User: My target is a ubiquitin-like domain of mouse ubiquitin D: SVRTCVVRSDQWRLMTFETTENDKVKKINEHIRSQTKVSVQDQILLLDSKILKPHRKLSSYGIDKETTIHLTLKVV

The starting binder is an antibody Fv: VH: QVQLVQSGAEVKKPGASVKVSCKGSGYNFRLFNIHWVRQAPGQRLEWIGEIFPYTGFAKYNQKFKGRVTLTVDISASTAYMELSSLRSEDTAVYYCARPQWRGLQRIVIWGQGTLVTVSS VL: DVVMTQSPLSLPVTPGEPASISCRSSQSLTLNKRYTPLNWYLQKPGQSPQLLIYGASNRASGVPDRFSGSGSGTDFTLKISRVEAEDVGVYYCMQYYELPDTFGQGTKVEIK

Backbone model:
């Protein structure tokens, strides 16, 4: 199934993109890199205080159709 | 307090280039995008582009791509907009601006503006 | 590009009376049910623009409550419940749903 992920940050307008149940967190990281040029290693993605690991499936975190993920940068 | 201070007015001839500076203070300069917006006399505001100082990555309004270059000098907390191949219709006040805290607000804090006059 | 169309373009007002400014977009600005990326700015004579309303309906810090924004989709309104002399200037809507950000033509509000 298709789901819409929303990424909130202090730096950018909301980023949205569609994912499927088999997509990994890494897809979100790569989308952010394409939009901001911030390297994946500098990105910290949070859901409910959990740090999302790039190689895990989005479904393993219970991410549903309208989930907001918070982006912060490691250096900050 | 957060402040954006721009360089002074410029008078240029057609075909020349202009480089406007925008110095940010009172905040962590590298973590907030700098937008550039212009306003020709009596005309609407027009978005030129934005740059993220941390990465140096710029996005441009396609209308200006090829003629505008956005850069930053992080050590000087200064952003620059360079516009080349100037024409009379480029006469405008050029503003830098930044968001405040969240991207929902987009363009919030504005510099004072820099008048660029292009005349033969 | 998303085209933003304002009406009226000129709005003479009597102090103390309400004022209403319309802004329409060439496509829906609904990002999700919680966000409408539409701002209103006031540019007073000789000044830089100042943010009045963000997200279609949220007043920016320090903006008096006589200003309110509403609307969704393609149709947006800025209202001033009781116009004061300091409210004169040009009002602009701006969309930031997709790049490039685009502004309306402006509505010049002046005291008649």
């Amino acid at each position: 199934s298709v789901r819409t992920c929303v990424v909130r940050s202090d730096q950018w307008r909301l980023m949205t993109f569609e994912t499927t149940e088999n997509d990994k967190v890494k897809k979100i990281n790569e989308h952010i890199r394409s939009q901001t040029k911030v390297s994946v290693q500098d990105q910290i993605l949070l859901l409910d205080s959990k740090i999302l690991k790039p190689h895990r499936k989005l479904s393993s975190y219970g991410i549903d159709k309208e989930t907001t993920i918070h982006l912060t940068l490691k250096v900050v | 307090q957060v402040q954006l201070v721009q360089s002074g007015a410029e008078v240029k001839k057609p075909g020349a280039s202009v480089k406007v500076s925008c110095k940010g203070s009172g905040y962590n300069f590298r973590l907030f995008n700098i937008h550039w917006v212009r306003q020709a006399p009596g005309q609407r505001l027009e978005w030129i582009g934005e740059i993220f100082p941390y990465t140096g990555f710029a996005k441009y309004n396609q209308k200006f791509k090829g003629r505008v270059t956005l850069t930053v000098d992080i050590s000087a907390s200064t952003a620059y907009m360079e516009l080349s191949s100037l024409r009379s219709e480029d006469t405008a006040v050029y503003y830098c601006a930044r968001p405040q805290w969240r991207g929902l607000q987009r363009i919030v804090i504005w510099g004072q503006g820099t008048l660029v006059t292009v005349s033969s | 590009d998303v085209v933003m169309t304002q009406s009226p373009l000129s709005l003479p007002v009597t102090p103390g009376e309400p004022a209403s400014i319309s802004c329409r977009s060439s496509q829906s600005l609904t990002l999700n049910k919680r966000y409408t990326p539409l701002n209103w700015y006031l540019q007073k004579p000789g000044q830089s623009p100042q943010l009045l309303i963000y997200g279609a309906s949220n007043r920016a810090s320090g903006v008096p409550d006589r200003f309110s924004g509403s609307g969704s989709g393609t149709d947006f309104t800025l209202k001033i419940s009781r116009v004061e002399a300091e409210d004169v200037g040009v009002y602009y809507c701006m969309q930031y749903y997709e790049l490039p950000d685009t502004f309306g033509q402006g509505t010049k509000v002046e005291i008649k």

Where does it sit on the target?

Model: The structures and binding changes described here are computed from modelled interfaces, not measured. HC and LC mark the binder's heavy and light chains, each numbered sequentially. HC CDR2 covers target Q35 to V38 and reaches Q11, W12 and L73, while HC CDR3 and the LC loops gather around target R13 and L14. Each round is compared with the reference, the best design so far.

User: Is the HC F57T variant worse at binding the target than the starting reference?

Model: Yes, it is predicted to be far worse. In CDR2, HC F57 lies against target Q35, T36 and K37, where a helix runs into a loop. With threonine, the binder cannot be placed reliably, perhaps because the short, polar side chain covers too little of that surface. HC F57 stays.

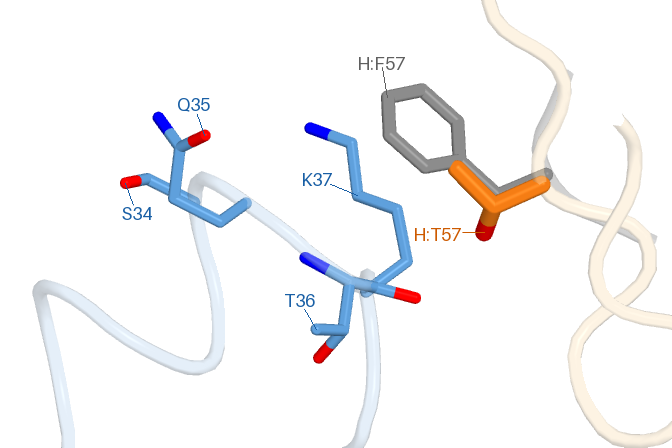
HC F57T laid onto the reference pose near target Q35, T36 and K37, with the old side chain gray, the new one orange and target residues blue. Throughout, dashed lines are the polar contacts of just the one model drawn; only those that persist from model to model count as bonds in the text.

User: What happens to binding when the binder carries HC F52T?

Model: Predicted binding deteriorates sharply, so the edit is dropped. HC F52, also in CDR2, touches target Q11, W12, V38 and L73, a largely hydrophobic patch. The variant has no dependable pose, and threonine is plausibly too small and polar for these neighbours.

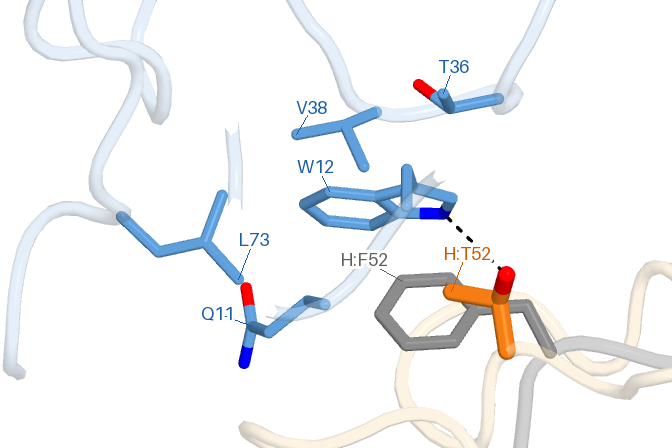
HC F52T among target Q11, W12, V38 and L73.

User: Is HC T55I expected to increase affinity?

Model: No; a large decrease is expected, and the reference stands. HC T55 in CDR2 hydrogen-bonds to the backbone of target T36 and rests against K37 and V38. Isoleucine removes the hydroxyl and adds bulk, and either change might explain why no convincing complex emerges.

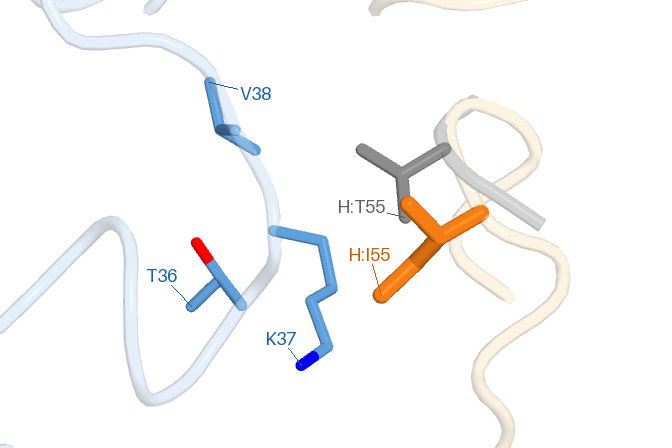
HC T55I beside target T36, K37 and V38.

User: Does HC I107E leave affinity intact?

Model: Yes, predicted affinity is about the same. Neither residue makes steady target contact from this CDR3 position, but the pose shifts. HC E50 gains a salt bridge with target R13, and HC R106 no longer holds its like charge near that arginine. Meanwhile, HC L104 loses contact with target L14, as does LC L99 with target R13. These gains and losses may cancel, and the edit is not kept.

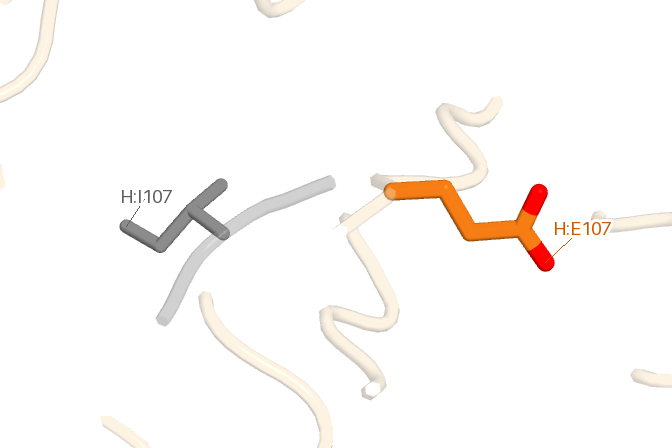
HC I107E, with the old binder laid onto the new pose and no target residue close enough to draw.

User: Is the HC F57L variant worse at binding than the reference?

Model: Yes, it is computed to be much worse, so phenylalanine remains. Leucine is still hydrophobic, yet it yields no trustworthy pose. Since threonine also fails here, the surface at target Q35, T36 and K37 seems to need the breadth or flatness of an aromatic ring.

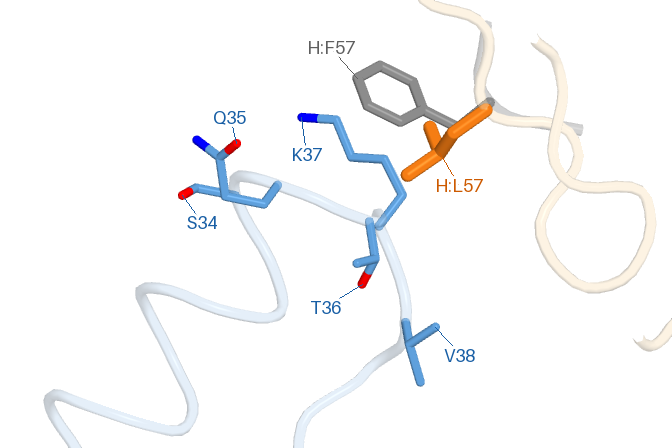
HC F57L laid onto the reference pose along target S34 to V38.

User: What happens to binding with HC F52Y?

Model: Modelled binding deteriorates greatly, and the reference is unchanged. Tyrosine adds only a hydroxyl to the ring that meets target Q11, W12, V38 and L73. That group may be crowded, or buried without a partner, though the variant's placement is too uncertain to tell.

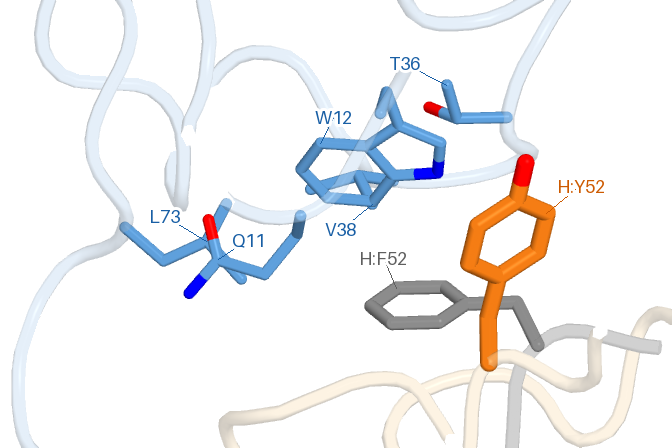
HC F52Y with target Q11, W12, V38 and L73.

User: Is HC W101G expected to increase affinity?

Model: Yes, an increase is expected. HC W101 in CDR3 only grazes target D10, and glycine makes no lasting contact. The gains appear nearby: HC R102 forms a backbone hydrogen bond to target R8, and HC R106 settles against target R13. Removing a bulky, little-used ring may let the loop fit more closely. This variant becomes the reference.

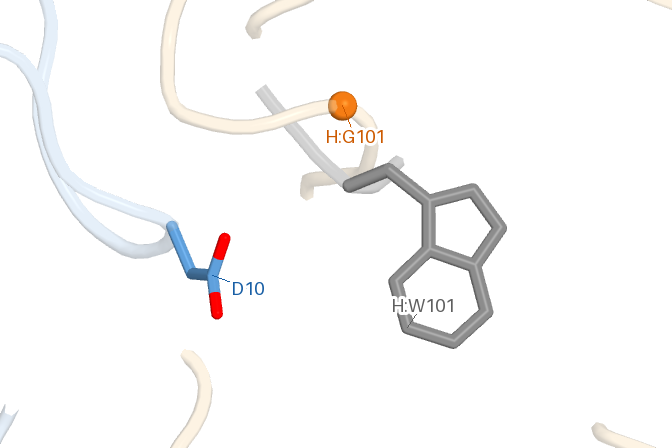
HC W101G near target D10.

User: Does HC R102A leave affinity intact?

Model: Yes, computed affinity is essentially intact. Alanine gives up the arginine's packing against target R8 but preserves the backbone hydrogen bond to it. The main chain therefore seems to matter more than the side chain at this CDR3 position. With no clear gain, the reference keeps arginine.

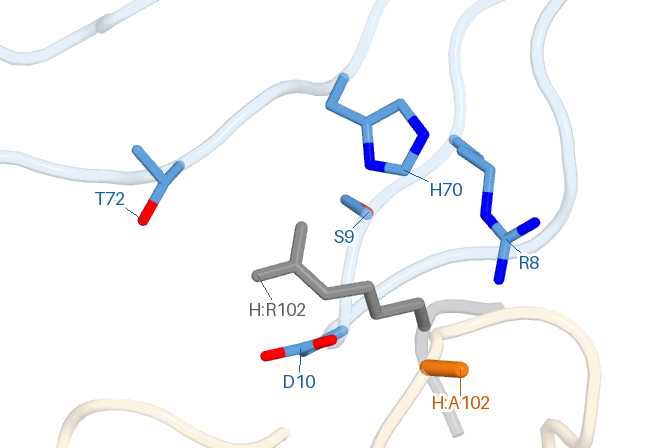
HC R102A near target R8, S9, D10, H70 and T72.

User: Is the HC Y54V variant worse at binding than the reference?

Model: Yes, it is far worse in the prediction and is set aside. HC Y54 in CDR2 hydrogen-bonds to target D42. Valine has neither the reach nor a hydroxyl to offer that carboxylate, which may be why the variant finds no well-defined pose.

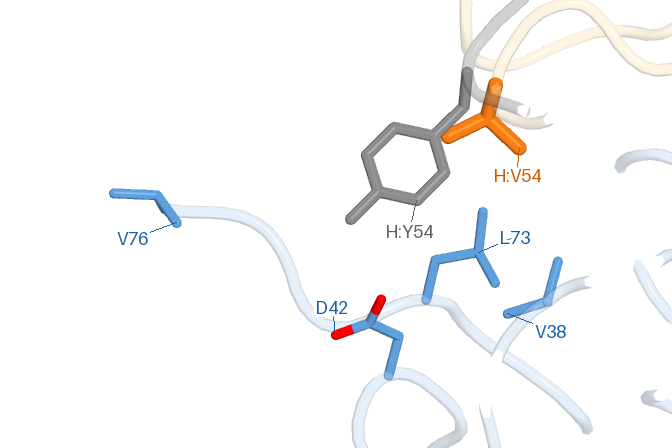
HC Y54V near target V38, D42, L73 and V76.

User: What happens when the binder carries HC T55W?

Model: Binding is predicted to deteriorate severely. In the current reference, HC T55 nestles against target K37 and V38, whereas tryptophan leaves the complex unresolved. Together with the isoleucine result, this suggests a spot suited to a small, polar side chain. Threonine stays.

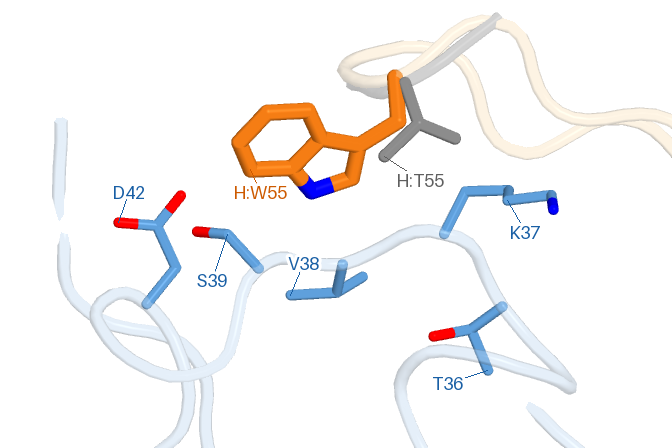
HC T55W laid onto the reference pose near target T36 to S39 and D42.

User: Is LC L31S expected to increase affinity?

Model: No; a steep decrease is expected, and the edit is discarded. LC L31 in CDR1 leans on target L14 and T16. The serine variant has no reliable placement, possibly because so small and polar a residue cannot supply that hydrophobic contact.

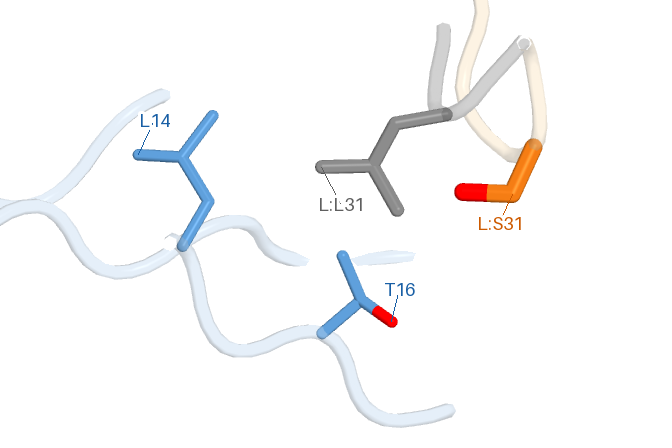
LC L31S laid onto the reference pose beside target L14 and T16.

User: Does LC L31I leave affinity unchanged?

Model: No, predicted affinity actually increases. Isoleucine keeps the contact with target L14 while letting go of T16. Elsewhere, LC N32 gains a hydrogen bond to the backbone of target K65, LC Y35 meets target T68, and HC N33 meets target Q11. The close approach of like charges between HC R106 and target R13 also disappears. Branching nearer the backbone may reseat the binder while preserving the hydrophobic character that serine lacks. This is the new reference.

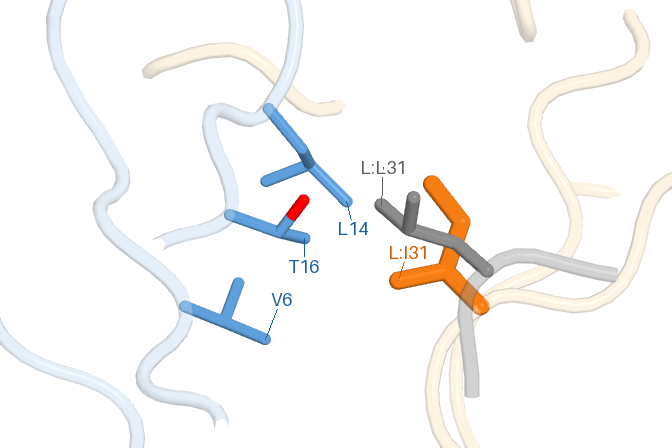
LC L31I with target V6, L14 and T16.

User: Is the HC F52L variant worse at binding than that reference?

Model: No, it is predicted to be better, and it becomes the reference. Leucine holds on to target Q11 and W12 but no longer reaches V38 or L73. HC Y54 trades its contact with target V75 for L73 and hydrogen-bonds to the backbone of K74. HC G101 gains a backbone hydrogen bond to target R8, although LC Y35 stops packing against target T68. Leucine may make room for its neighbours while staying nonpolar, unlike threonine or tyrosine, though those two are judged in the starting design.

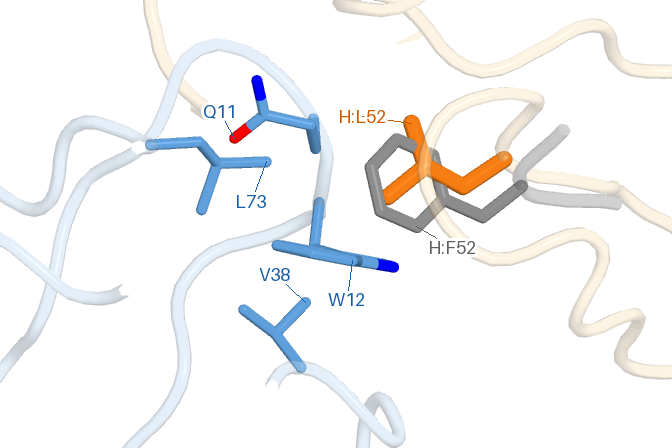
HC F52L among target Q11, W12, V38 and L73.

User: What happens to binding with HC L104Y?

Model: Computed binding deteriorates markedly, so leucine stays. HC L104 in CDR3 touches both target R8 and L14, while tyrosine keeps only R8. LC Y35 also comes against target R8, but HC G101 loses its backbone hydrogen bond there, and HC R102 loses its packing with target S9 and D10. The larger ring probably pushes the loop out of position.

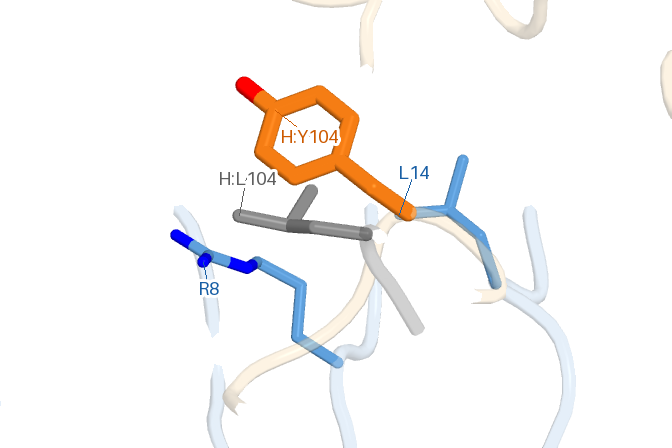
HC L104Y beside target R8 and L14.

User: Is HC L104G expected to increase affinity?

Model: No; a large decrease is expected, and the reference holds. Glycine loses target L14 and merely brushes R8, S9 and W12. HC L52 parts from target Q11, HC R102 parts from target S9, and the bond from HC G101 to target R8 again breaks. With both larger and smaller residues failing, leucine appears to be the size that braces this loop.

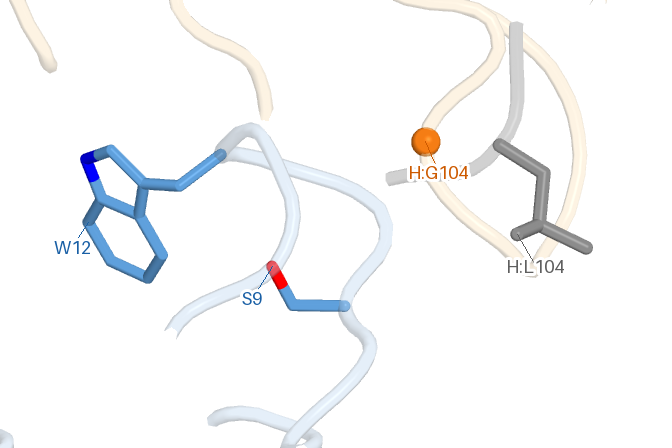
HC L104G near target S9 and W12, with the old binder laid onto the new pose.

User: Does LC N32F leave affinity intact?

Model: Yes, modelled affinity stays about level. LC N32 in CDR1 touches target V6 and hydrogen-bonds to the backbone of K65. Phenylalanine forfeits that bond but spreads across target T4, V6 and T16, while LC L99 loses contact with target R13. The broader packing may just offset the losses, and the edit is not carried forward.

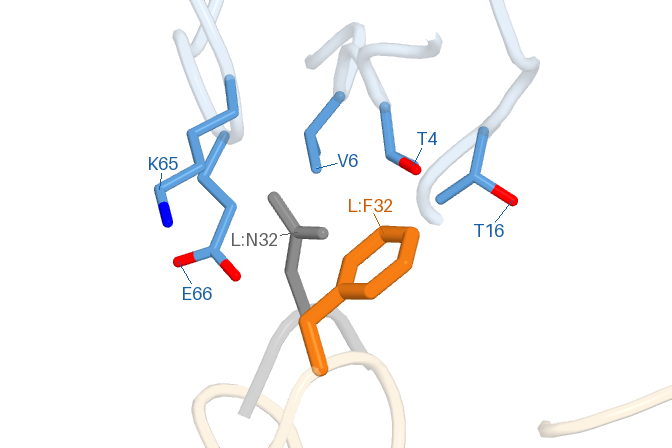
LC N32F near target T4, V6, T16, K65 and E66.

User: Which design comes out best overall?

Model: The one carrying HC F52L/W101G and LC L31I, which has a confidently modelled interface and is predicted to bind far better than the start: VH: QVQLVQSGAEVKKPGASVKVSCKGSGYNFRLFNIHWVRQAPGQRLEWIGEILPYTGFAKYNQKFKGRVTLTVDISASTAYMELSSLRSEDTAVYYCARPQGRGLQRIVIWGQGTLVTVSS VL: DVVMTQSPLSLPVTPGEPASISCRSSQSLTINKRYTPLNWYLQKPGQSPQLLIYGASNRASGVPDRFSGSGSGTDFTLKISRVEAEDVGVYYCMQYYELPDTFGQGTKVEIK

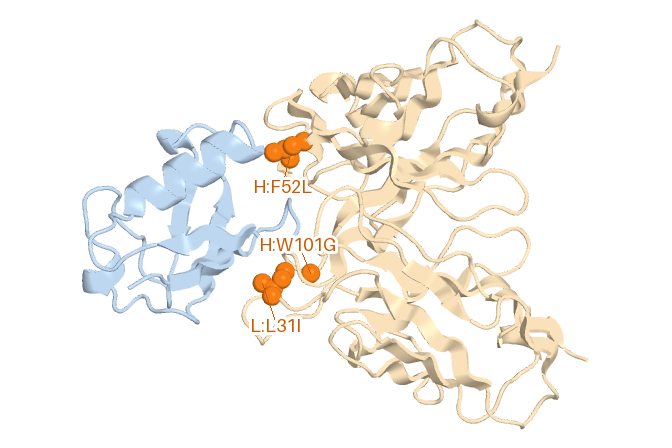
The whole final complex, with the target pale blue, the binder pale orange, and HC F52L/W101G and LC L31I as orange spheres.

User: What does this target want from a binder?

Model: In HC CDR2, the predictions favor an aromatic ring at 57 against target T36 and K37, a small threonine at 55 beside target V38, and a tyrosine at 54 that reaches target D42. At HC 52, they favor a medium-sized nonpolar leucine against target Q11 and W12.

Around target R8 and L14, they favor glycine at HC 101, leucine at HC 104 and isoleucine at LC 31, with the HC CDR3 backbone hydrogen-bonding to target R8. HC 102, HC 107 and LC 32 each tolerate the one replacement tried.

The changes to avoid, on these predictions, are removing the rings at HC 54 or 57, enlarging HC 55, placing polar side chains at HC 52 or LC 31, and making HC 104 much larger or smaller.